How does an antibody grip a surface that is both oily and acidic? This site on pyruvate synthase subunit PorD sets hydrophobic side chains among carboxylates, so a binder must cover the former without stranding the latter away from water or a partner. All structures and binding changes here are computational predictions, not observations.

The target: MAFNGGVVSEPGSTRRNKTGSWRTFKPILDKEKCNDCDNCIMFCPEGVINKEHDINYDFCKGCGICAEECPVEAIKMIRE

The starting antibody Fv: VH: QVQLVQSGSELKKPGASVKVSCKASEYSFGSLILNWVKQAPGQGFEWMGWIIAFNGRQTYAQGFTGRFVFSLDTSVSTAYLQISSLKAEDTATYYCANRKRSTLQYWGQGTTVTVSS VL: DVVMTQTPPSLPVNPGEPASISCRSSQSLVNSKGNNYLHWYLQKPGQSPQLLIYKASNRFSGVPDRFSGSGSGTDFTLKISWVEAEDVGVYFCSQGLGDSSTFGGGTKLEIK

Backbone model:
């Protein structure tokens, strides 16, 4: 698994449009496995994961942090 | 598995500045939450804060909100810790470490900064 | 601010004997689902720290089974069933609940 987050722009250049079309991989969250630790919400750089653990794919850039931080591996990065 | 390689140790005078680098595996850089940790000689660890490599969002621990600046150069997969107006109490080994699943799993080898008058 | 208190600060042990290290947190480290965000690290002489135990009781990859962790909430223990010369170093507990990483003061394990 290799993600560079799908982002080719400089850090911080993120909010001009719907940025989800830039990603190569997207996170899939399995709510059955989730233990509600909220690491994914806390560290999502774009703030696209809500308290119900739904991911707003319109703005998710595919950085993979949520999958890396999930202690129960409830989040997988899949190729689009 | 990320590997973190830090810049070499530095001897500085009070009032100078230092910039410590932490270079990461390029293909994984944007997924890293890089933490900086201070270990003064013979002491335990003080967590200094983190920076998200993806977009530079950062947090500083209380006590590290003034003279300490985290930054990134994504073109070379590198994070930096800059300490300005160095004081003797800044003498320490500084580590970068990647946070994964609530732990600091991957640590750089450390950079010792010695501030001596 | 979470304060982590380790005891003892120094632990001289004969080879082959057991060792036990205590860590107390000023706040509960258990989340709403019962997971304890308490971790143990070892810093061998001249080295950077390495993770030993995560989430109170889980051995990290490559850690011998003579190391075990226990506890919940605010009180945690690291045990070494029998101490070997390679175990020398400073042991740190750390909390990982939330976005910070607060460390205990350390326990220096030495061979008598």
């Amino acid at each position: 698994m290799a993600f560079n987050g799908g982002v080719v722009s400089e850090p911080g250049s993120t909010r001009r449009n719907k940025t989800g079309s830039w990603r190569t991989f997207k996170p899939i969250l399995d709510k059955e496995k989730c233990n509600d630790c909220d690491n994914c919400i806390m560290f999502c750089p774009e703030g696209v994961i809500n308290k119900e653990h739904d991911i707003n794919y319109d703005f998710c850039k595919g950085c993979g942090i949520c999958a890396e931080e999930c202690p129960v591996e409830a989040i997988k990065m899949i190729r689009e | 598995q990320v590997q973190l390689v830090q810049s070499g140790s530095e001897l500085k005078k009070p009032g100078a500045s230092v910039k410590v680098s932490c270079k990461a595996s390029e293909y994984s850089f944007g997924s890293l939450i890089l933490n900086w940790v201070k270990q003064a000689p013979g002491q335990g660890f003080e967590w200094m804060g983190w920076i998200i490599a993806f977009n530079g969002r950062q947090t500083y621990a209380q006590g590290f909100t003034g003279r300490f600046v985290f930054s990134l150069d994504t073109s070379v997969s590198t994070a930096y810790l800059q300490i300005s107006s160095l004081k003797a109490e800044d003498t320490a080994t500084y580590y970068c470490a990647n946070r994964k699943r609530s732990t600091l799993q991957y640590w750089g080898q450390g950079t010792t900064v010695t501030v001596s008058s | 601010d979470v304060v982590m208190t380790q005891t003892p600060p120094s632990l001289p042990v004969n080879p082959g004997e057991p060792a036990s290290i205590s860590c107390r947190s000023s706040q509960s480290l258990v989340n709403s689902k019962g997971n304890n965000y308490l971790h143990w690290y070892l810093q061998k002489p001249g080295q950077s720290p390495q993770l030993l135990i995560y989430k109170a009781s889980n051995r990290f990859s490559g850690v011998p089974d003579r190391f075990s962790g226990s506890g919940s909430g605010t009180d945690f223990t690291l045990k070494i069933s029998w101490v070997e010369a390679e175990d020398v170093g400073v042991y740190f507990c750390s909390q990982g609940l939330g976005d910070s990483s607060t460390f205990g003061g350390g326990t220096k394990l030495e061979i008598k």

Binder residues are marked HC (heavy chain) or LC (light chain) and numbered sequentially along each chain; unmarked residues are the target's. Initially, HC Ile33, HC Trp50 and HC Ile52 gather around Phe43, while basic residues pair with Asp36, Glu68, Glu69 and Glu73. Each variant is built from, and compared with, the best design so far, called the baseline.

## Neighbors in CDR-H2

What happens with tyrosine in place of HC Phe54 and aspartate in place of HC Asn55?

Predicted binding is about the same, and the baseline stands. Tyrosine meets Pro45, Lys61 and Cys63 as phenylalanine does. Aspartate stays against Pro45 but loses the hydrogen bond to its backbone, apparently at little net cost.

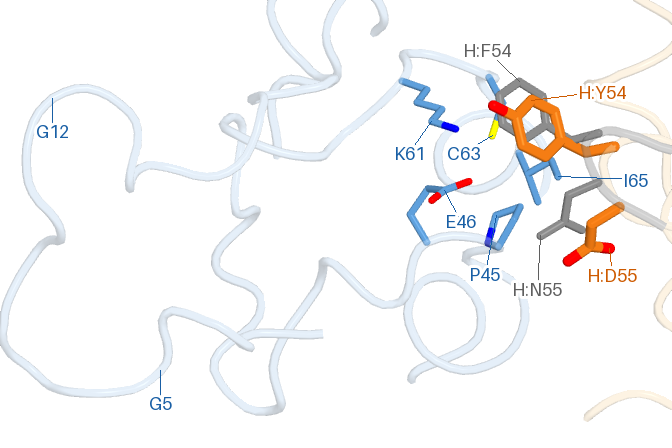
Tyrosine in place of HC Phe54 and aspartate in place of HC Asn55 near Pro45 and Cys63, with old side chains gray, new ones orange and target residues blue. Throughout, dashed lines are the polar contacts of just the one model drawn; the text follows the consensus of the predictions, so the two can differ.

## Both CDR1 loops

How about glutamine in place of HC Ser28, arginine in place of LC Lys33 and valine in place of LC Tyr37?

This variant is predicted to diminish binding sharply and is dropped. In the baseline, the lysine forms a salt bridge with Asp36, while the serine and tyrosine only graze the target. The variant cannot be placed reliably, so contacts cannot identify the cause.

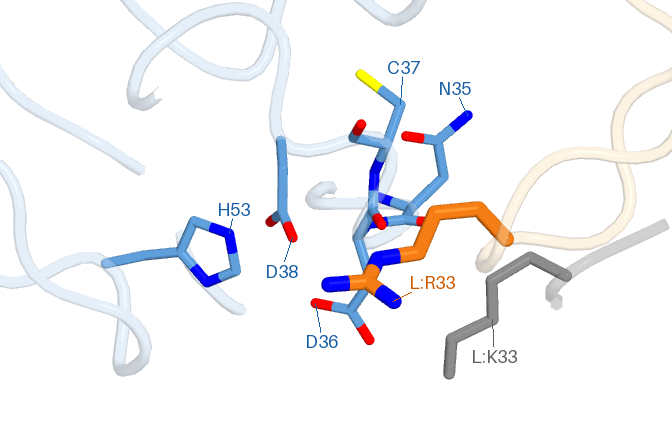
Arginine in place of LC Lys33, overlaid on the baseline pose near target Asn35 and Asp36.

## An indole in CDR-H3

What follows from serine in place of HC Glu26 and tryptophan in place of HC Ser102?

The pair is predicted to diminish binding, so neither stays. HC Glu26 has no lasting contact, whereas HC Ser102 hydrogen-bonds to Asn39 and, through its backbone, Glu69. A bulky indole may crowd that polar spot, though the new geometry is uncertain.

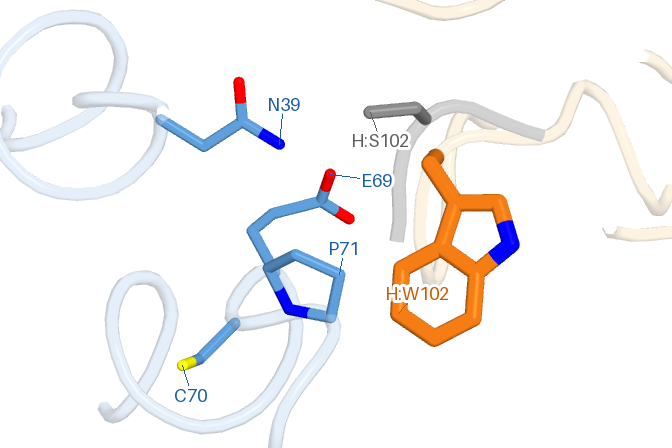
Tryptophan in place of HC Ser102, with Asn39, Glu69 and Pro71.

## Both CDR3 loops

What would you expect from glycine in place of HC Arg99, aspartate in place of HC Ser102 and glutamine in place of LC Gly98?

Predicted binding diminishes greatly, leaving the baseline unchanged. The arginine lies against Phe43 and pairs with Glu69; LC Gly98 merely brushes Met42. Without a dependable structure, we can only infer that removing a positive charge and adding a negative one near Glu69 is unfavorable.

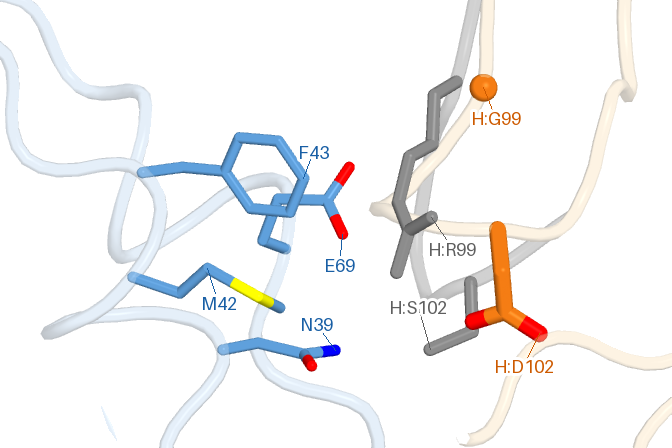
Glycine in place of HC Arg99 and aspartate in place of HC Ser102, overlaid on the baseline pose near Asn39, Phe43 and Glu69.

## Hydroxyls in CDR-H2

Does tyrosine in place of HC Phe54 matter alongside threonine in place of HC Arg57?

Computed binding holds roughly level, and neither is adopted. The ring keeps its partners, while threonine gives up arginine's hydrogen bond to the Met42 backbone. A new bond from LC Lys33 to the Cys34 backbone may compensate.

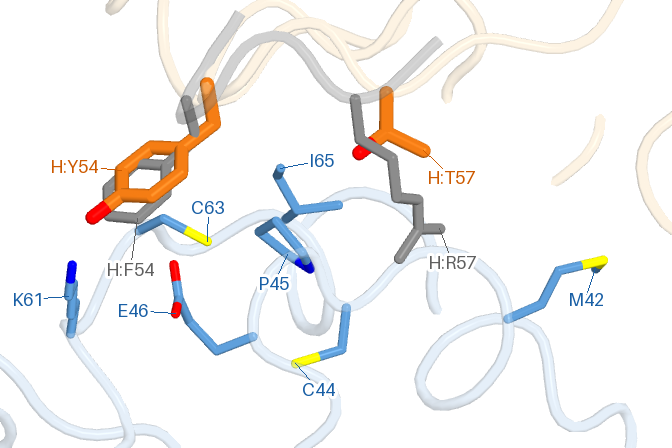
Tyrosine in place of HC Phe54 and threonine in place of HC Arg57, with Met42, Pro45 and Cys63.

## A ring in CDR-H1

What does phenylalanine in place of HC Ser31 do?

It is predicted to boost binding and enters the baseline. Serine only skims the target, but the ring rests against Gly64 and Glu68, plausibly filling unused space. Neighbors adjust too: HC Asn55 gains a hydrogen bond to Glu46 and HC Arg101 to the Glu68 backbone, although some packing elsewhere is lost.

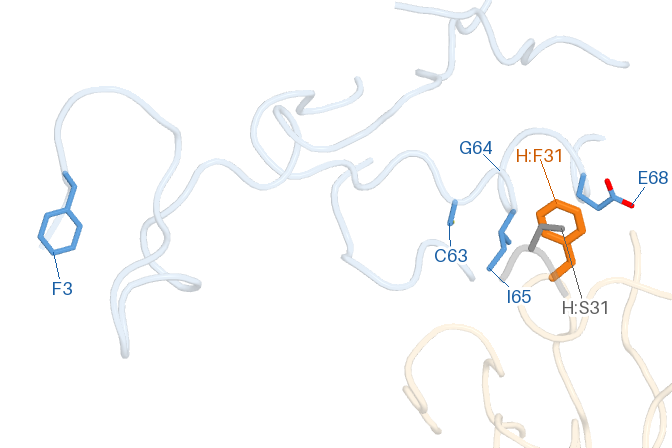
Phenylalanine in place of HC Ser31, with Gly64, Ile65 and Glu68.

## Across the interface

And tryptophan in place of HC Phe54, methionine in place of HC Arg101 and arginine in place of LC Lys33?

Together they are predicted to diminish binding severely and are discarded. Methionine cannot reproduce HC Arg101's hydrogen bonds to the Glu68 and Cys70 backbones. Yet the other mutations could disturb packing at Pro45 or the Asp36 salt bridge, and no trustworthy structure settles the matter.

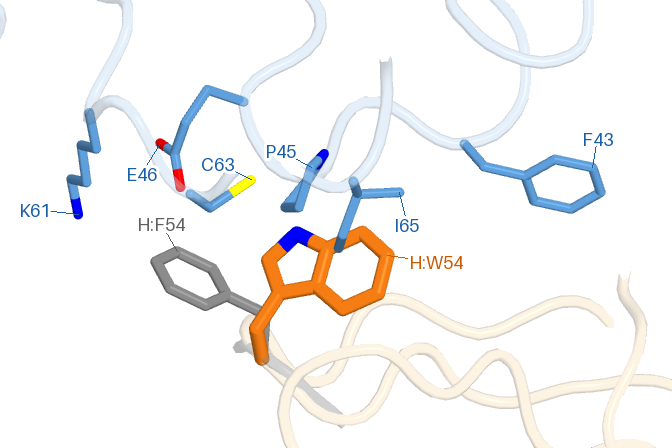
Tryptophan in place of HC Phe54, overlaid on the baseline pose near Pro45 and Cys63.

## Moving a positive charge

What if we put lysine in place of HC Asn55, isoleucine in place of HC Arg101 and tryptophan in place of LC Gly98?

Binding is predicted to diminish steeply; the baseline holds. The new arrangement is unresolved, but isoleucine also lacks arginine's side-chain donors. Disrupting asparagine's bonds to Pro45 and Glu46, or adding bulk beside Met42, might contribute.

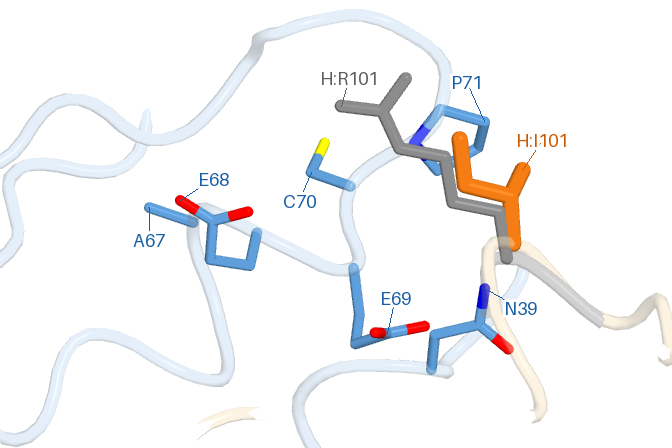
Isoleucine in place of HC Arg101, with Glu68, Glu69 and Cys70.

## Leucine in CDR-L1

How does leucine in place of LC Asn31 fare?

It leaves predicted binding essentially unchanged and is not retained. Hydrogen bonds to the backbone of target Asn35 and Asp36 give way to packing against target Asn35 and Cys37. With heavy-chain contacts also shifting, this looks like an even trade.

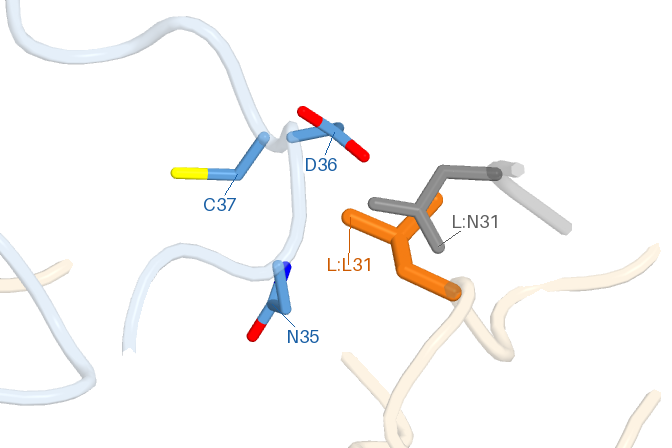
Leucine in place of LC Asn31, with target Asn35, Asp36 and Cys37.

## The CDR-H3 arginines

What comes of histidine in place of HC Arg99, glycine in place of HC Arg101 and glutamine in place of LC Tyr37?

The combination is predicted to diminish binding greatly and is set aside. The original residues touch Phe43, the Glu68 to Pro71 stretch and Cys37, respectively. Their replacements cannot be located with confidence, but a less positive, more flexible CDR-H3 plausibly suits this acidic surface poorly.

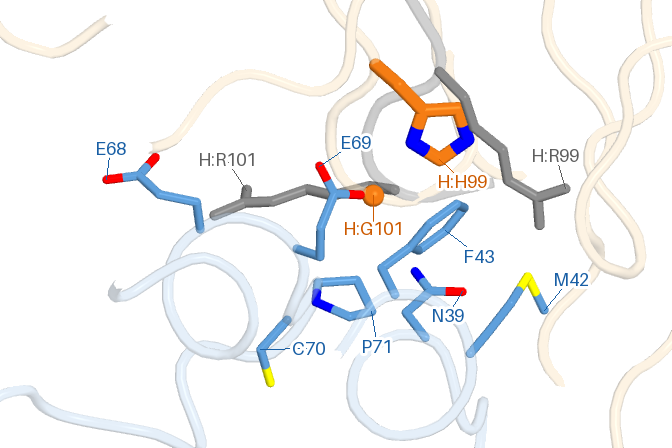
Histidine in place of HC Arg99 and glycine in place of HC Arg101, with Phe43, Glu69 and Pro71.

## CDR-H2 with CDR-L1

Suppose we combine tyrosine in place of HC Phe54, leucine in place of LC Asn31 and aspartate in place of LC Asn35?

This variant is predicted to boost binding and becomes the baseline. Tyrosine adds contact with Ile65, and leucine exchanges backbone hydrogen bonds for packing against Cys37. Aspartate turns a glancing contact with target Asn35 into a hydrogen bond, and LC Ser32 and LC Tyr37 now bond to that residue too. Only the aspartate is previously untried, but the gain may depend on the combination.

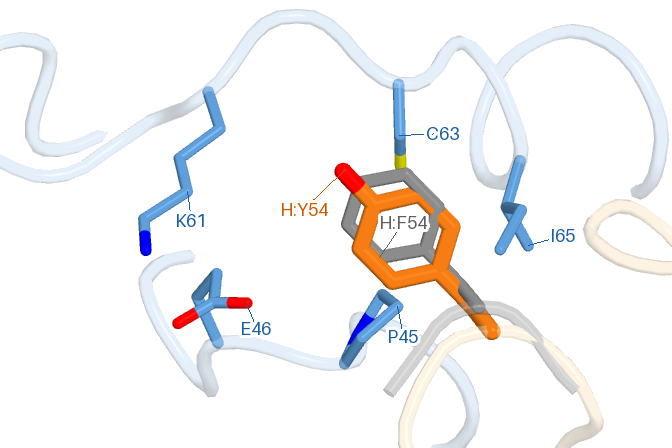
Tyrosine in place of HC Phe54, with Pro45, Cys63 and Ile65.

## An isomer and an amine

Where do leucine in place of HC Ile52 and lysine in place of LC Ser32 take us?

A boost in binding is predicted, and both carry forward. Leucine keeps the Phe43 contact and also reaches Pro45. Lysine replaces serine's hydrogen bonds to target Asn35 and Asp36 with packing against both and a salt bridge to Asp36. Shape, charge or both could be responsible.

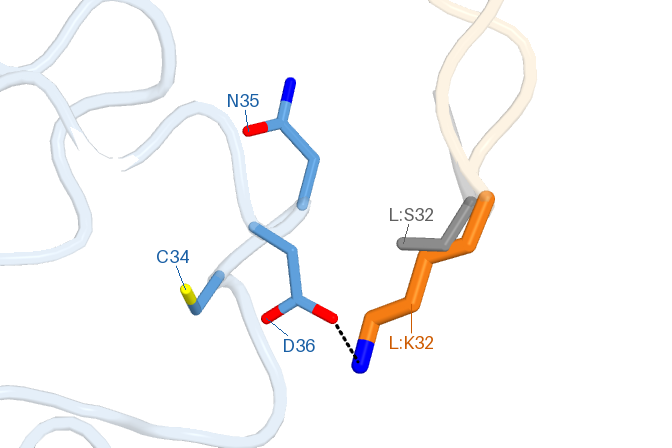
Lysine in place of LC Ser32, with target Cys34, Asn35 and Asp36.

## Neutral polar side chains

What about tyrosine in place of HC Leu32, asparagine in place of LC Leu31 and serine in place of LC Asp99?

These mutations are predicted to diminish binding sharply, and none stays. HC position 32 makes no steady contact either way. Asparagine loses Cys37 but bonds to the backbone of target Asn35, while serine keeps Phe43 and loses Met42. Hydrogen bonds from HC Tyr27 and HC Arg101 to Glu68 also disappear. Since asparagine and leucine perform alike earlier, the reversion alone is a doubtful explanation.

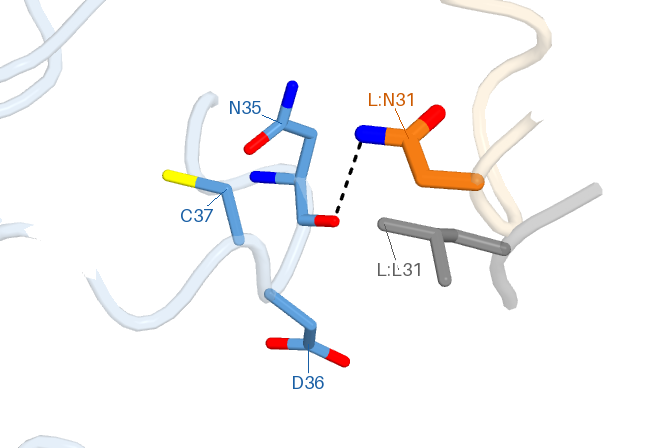
Asparagine in place of LC Leu31, with target Asn35, Asp36 and Cys37.

## Heavy-chain hydrophobics

How would you rate phenylalanine in place of HC Tyr27, tryptophan in place of HC Phe31 and isoleucine in place of HC Leu52?

Predicted binding diminishes, so we keep the baseline. Removing the tyrosine hydroxyl removes its hydrogen bond to Glu68, and isoleucine no longer reaches Pro45. Tryptophan preserves packing with Ile65 and Glu68 and bonds to the Cys63 backbone, apparently without offsetting those losses.

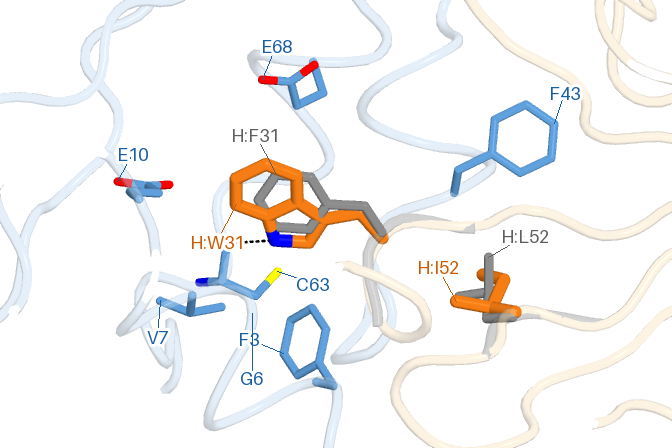
Tryptophan in place of HC Phe31 and isoleucine in place of HC Leu52 near Phe43, Cys63 and Glu68, with the old binder overlaid on the new pose.

## A different hydroxyl

What changes with threonine in place of HC Tyr54?

The mutation is predicted to diminish binding and is not kept. Threonine still touches Pro45 but loses Cys63 and Ile65, and HC Tyr27 loses its bond to Glu68. Since phenylalanine also serves here, the ring's reach probably matters more than the hydroxyl.

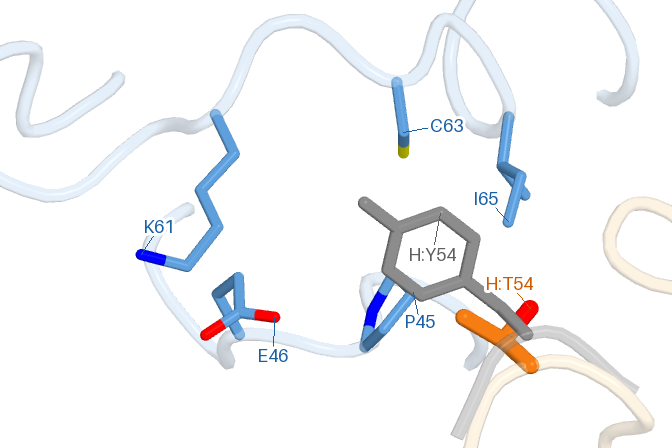
Threonine in place of HC Tyr54, with Pro45, Cys63 and Ile65.

## What PorD asks of a binder

The best design overall: VH: QVQLVQSGSELKKPGASVKVSCKASEYSFGFLILNWVKQAPGQGFEWMGWILAYNGRQTYAQGFTGRFVFSLDTSVSTAYLQISSLKAEDTATYYCANRKRSTLQYWGQGTTVTVSS VL: DVVMTQTPPSLPVNPGEPASISCRSSQSLVLKKGDNYLHWYLQKPGQSPQLLIYKASNRFSGVPDRFSGSGSGTDFTLKISWVEAEDVGVYFCSQGLGDSSTFGGGTKLEIK

It carries HC Phe31, HC Leu52, HC Tyr54, LC Leu31, LC Lys32 and LC Asp35. Together they are predicted to boost binding greatly over the start, with moderate confidence in the modelled interface.

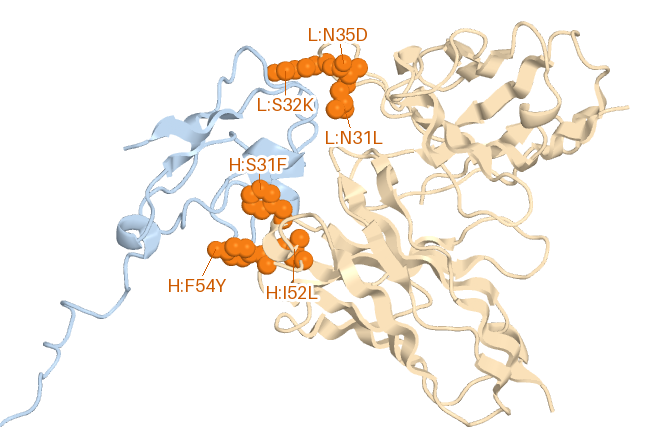
The final complex, with the target pale blue, the binder pale orange and side chains that differ from the start as orange spheres.

The predictions favor aromatic rings at HC positions 31 and 54, covering Pro45, Cys63, Ile65 and Glu68; single mutations support both choices. Around Phe43, the model retains a hydrophobic cluster of HC Ile33, HC Trp50 and HC Leu52.

The remaining preferences come from combined mutations and are less certain. They favor HC Arg99 and HC Arg101 near the acidic stretch from Glu68 to Glu73, small polar HC Ser102 beside Asn39, and the HC Tyr27 hydroxyl at Glu68. In the light chain, they favor lysines at positions 32 and 33 near Asp36, with LC Asp35 and LC Tyr37 bonding to target Asn35. They discourage stripping CDR-H3 of its arginines, putting bulk or negative charge at HC position 102, and trading the ring at HC position 54 for a short side chain.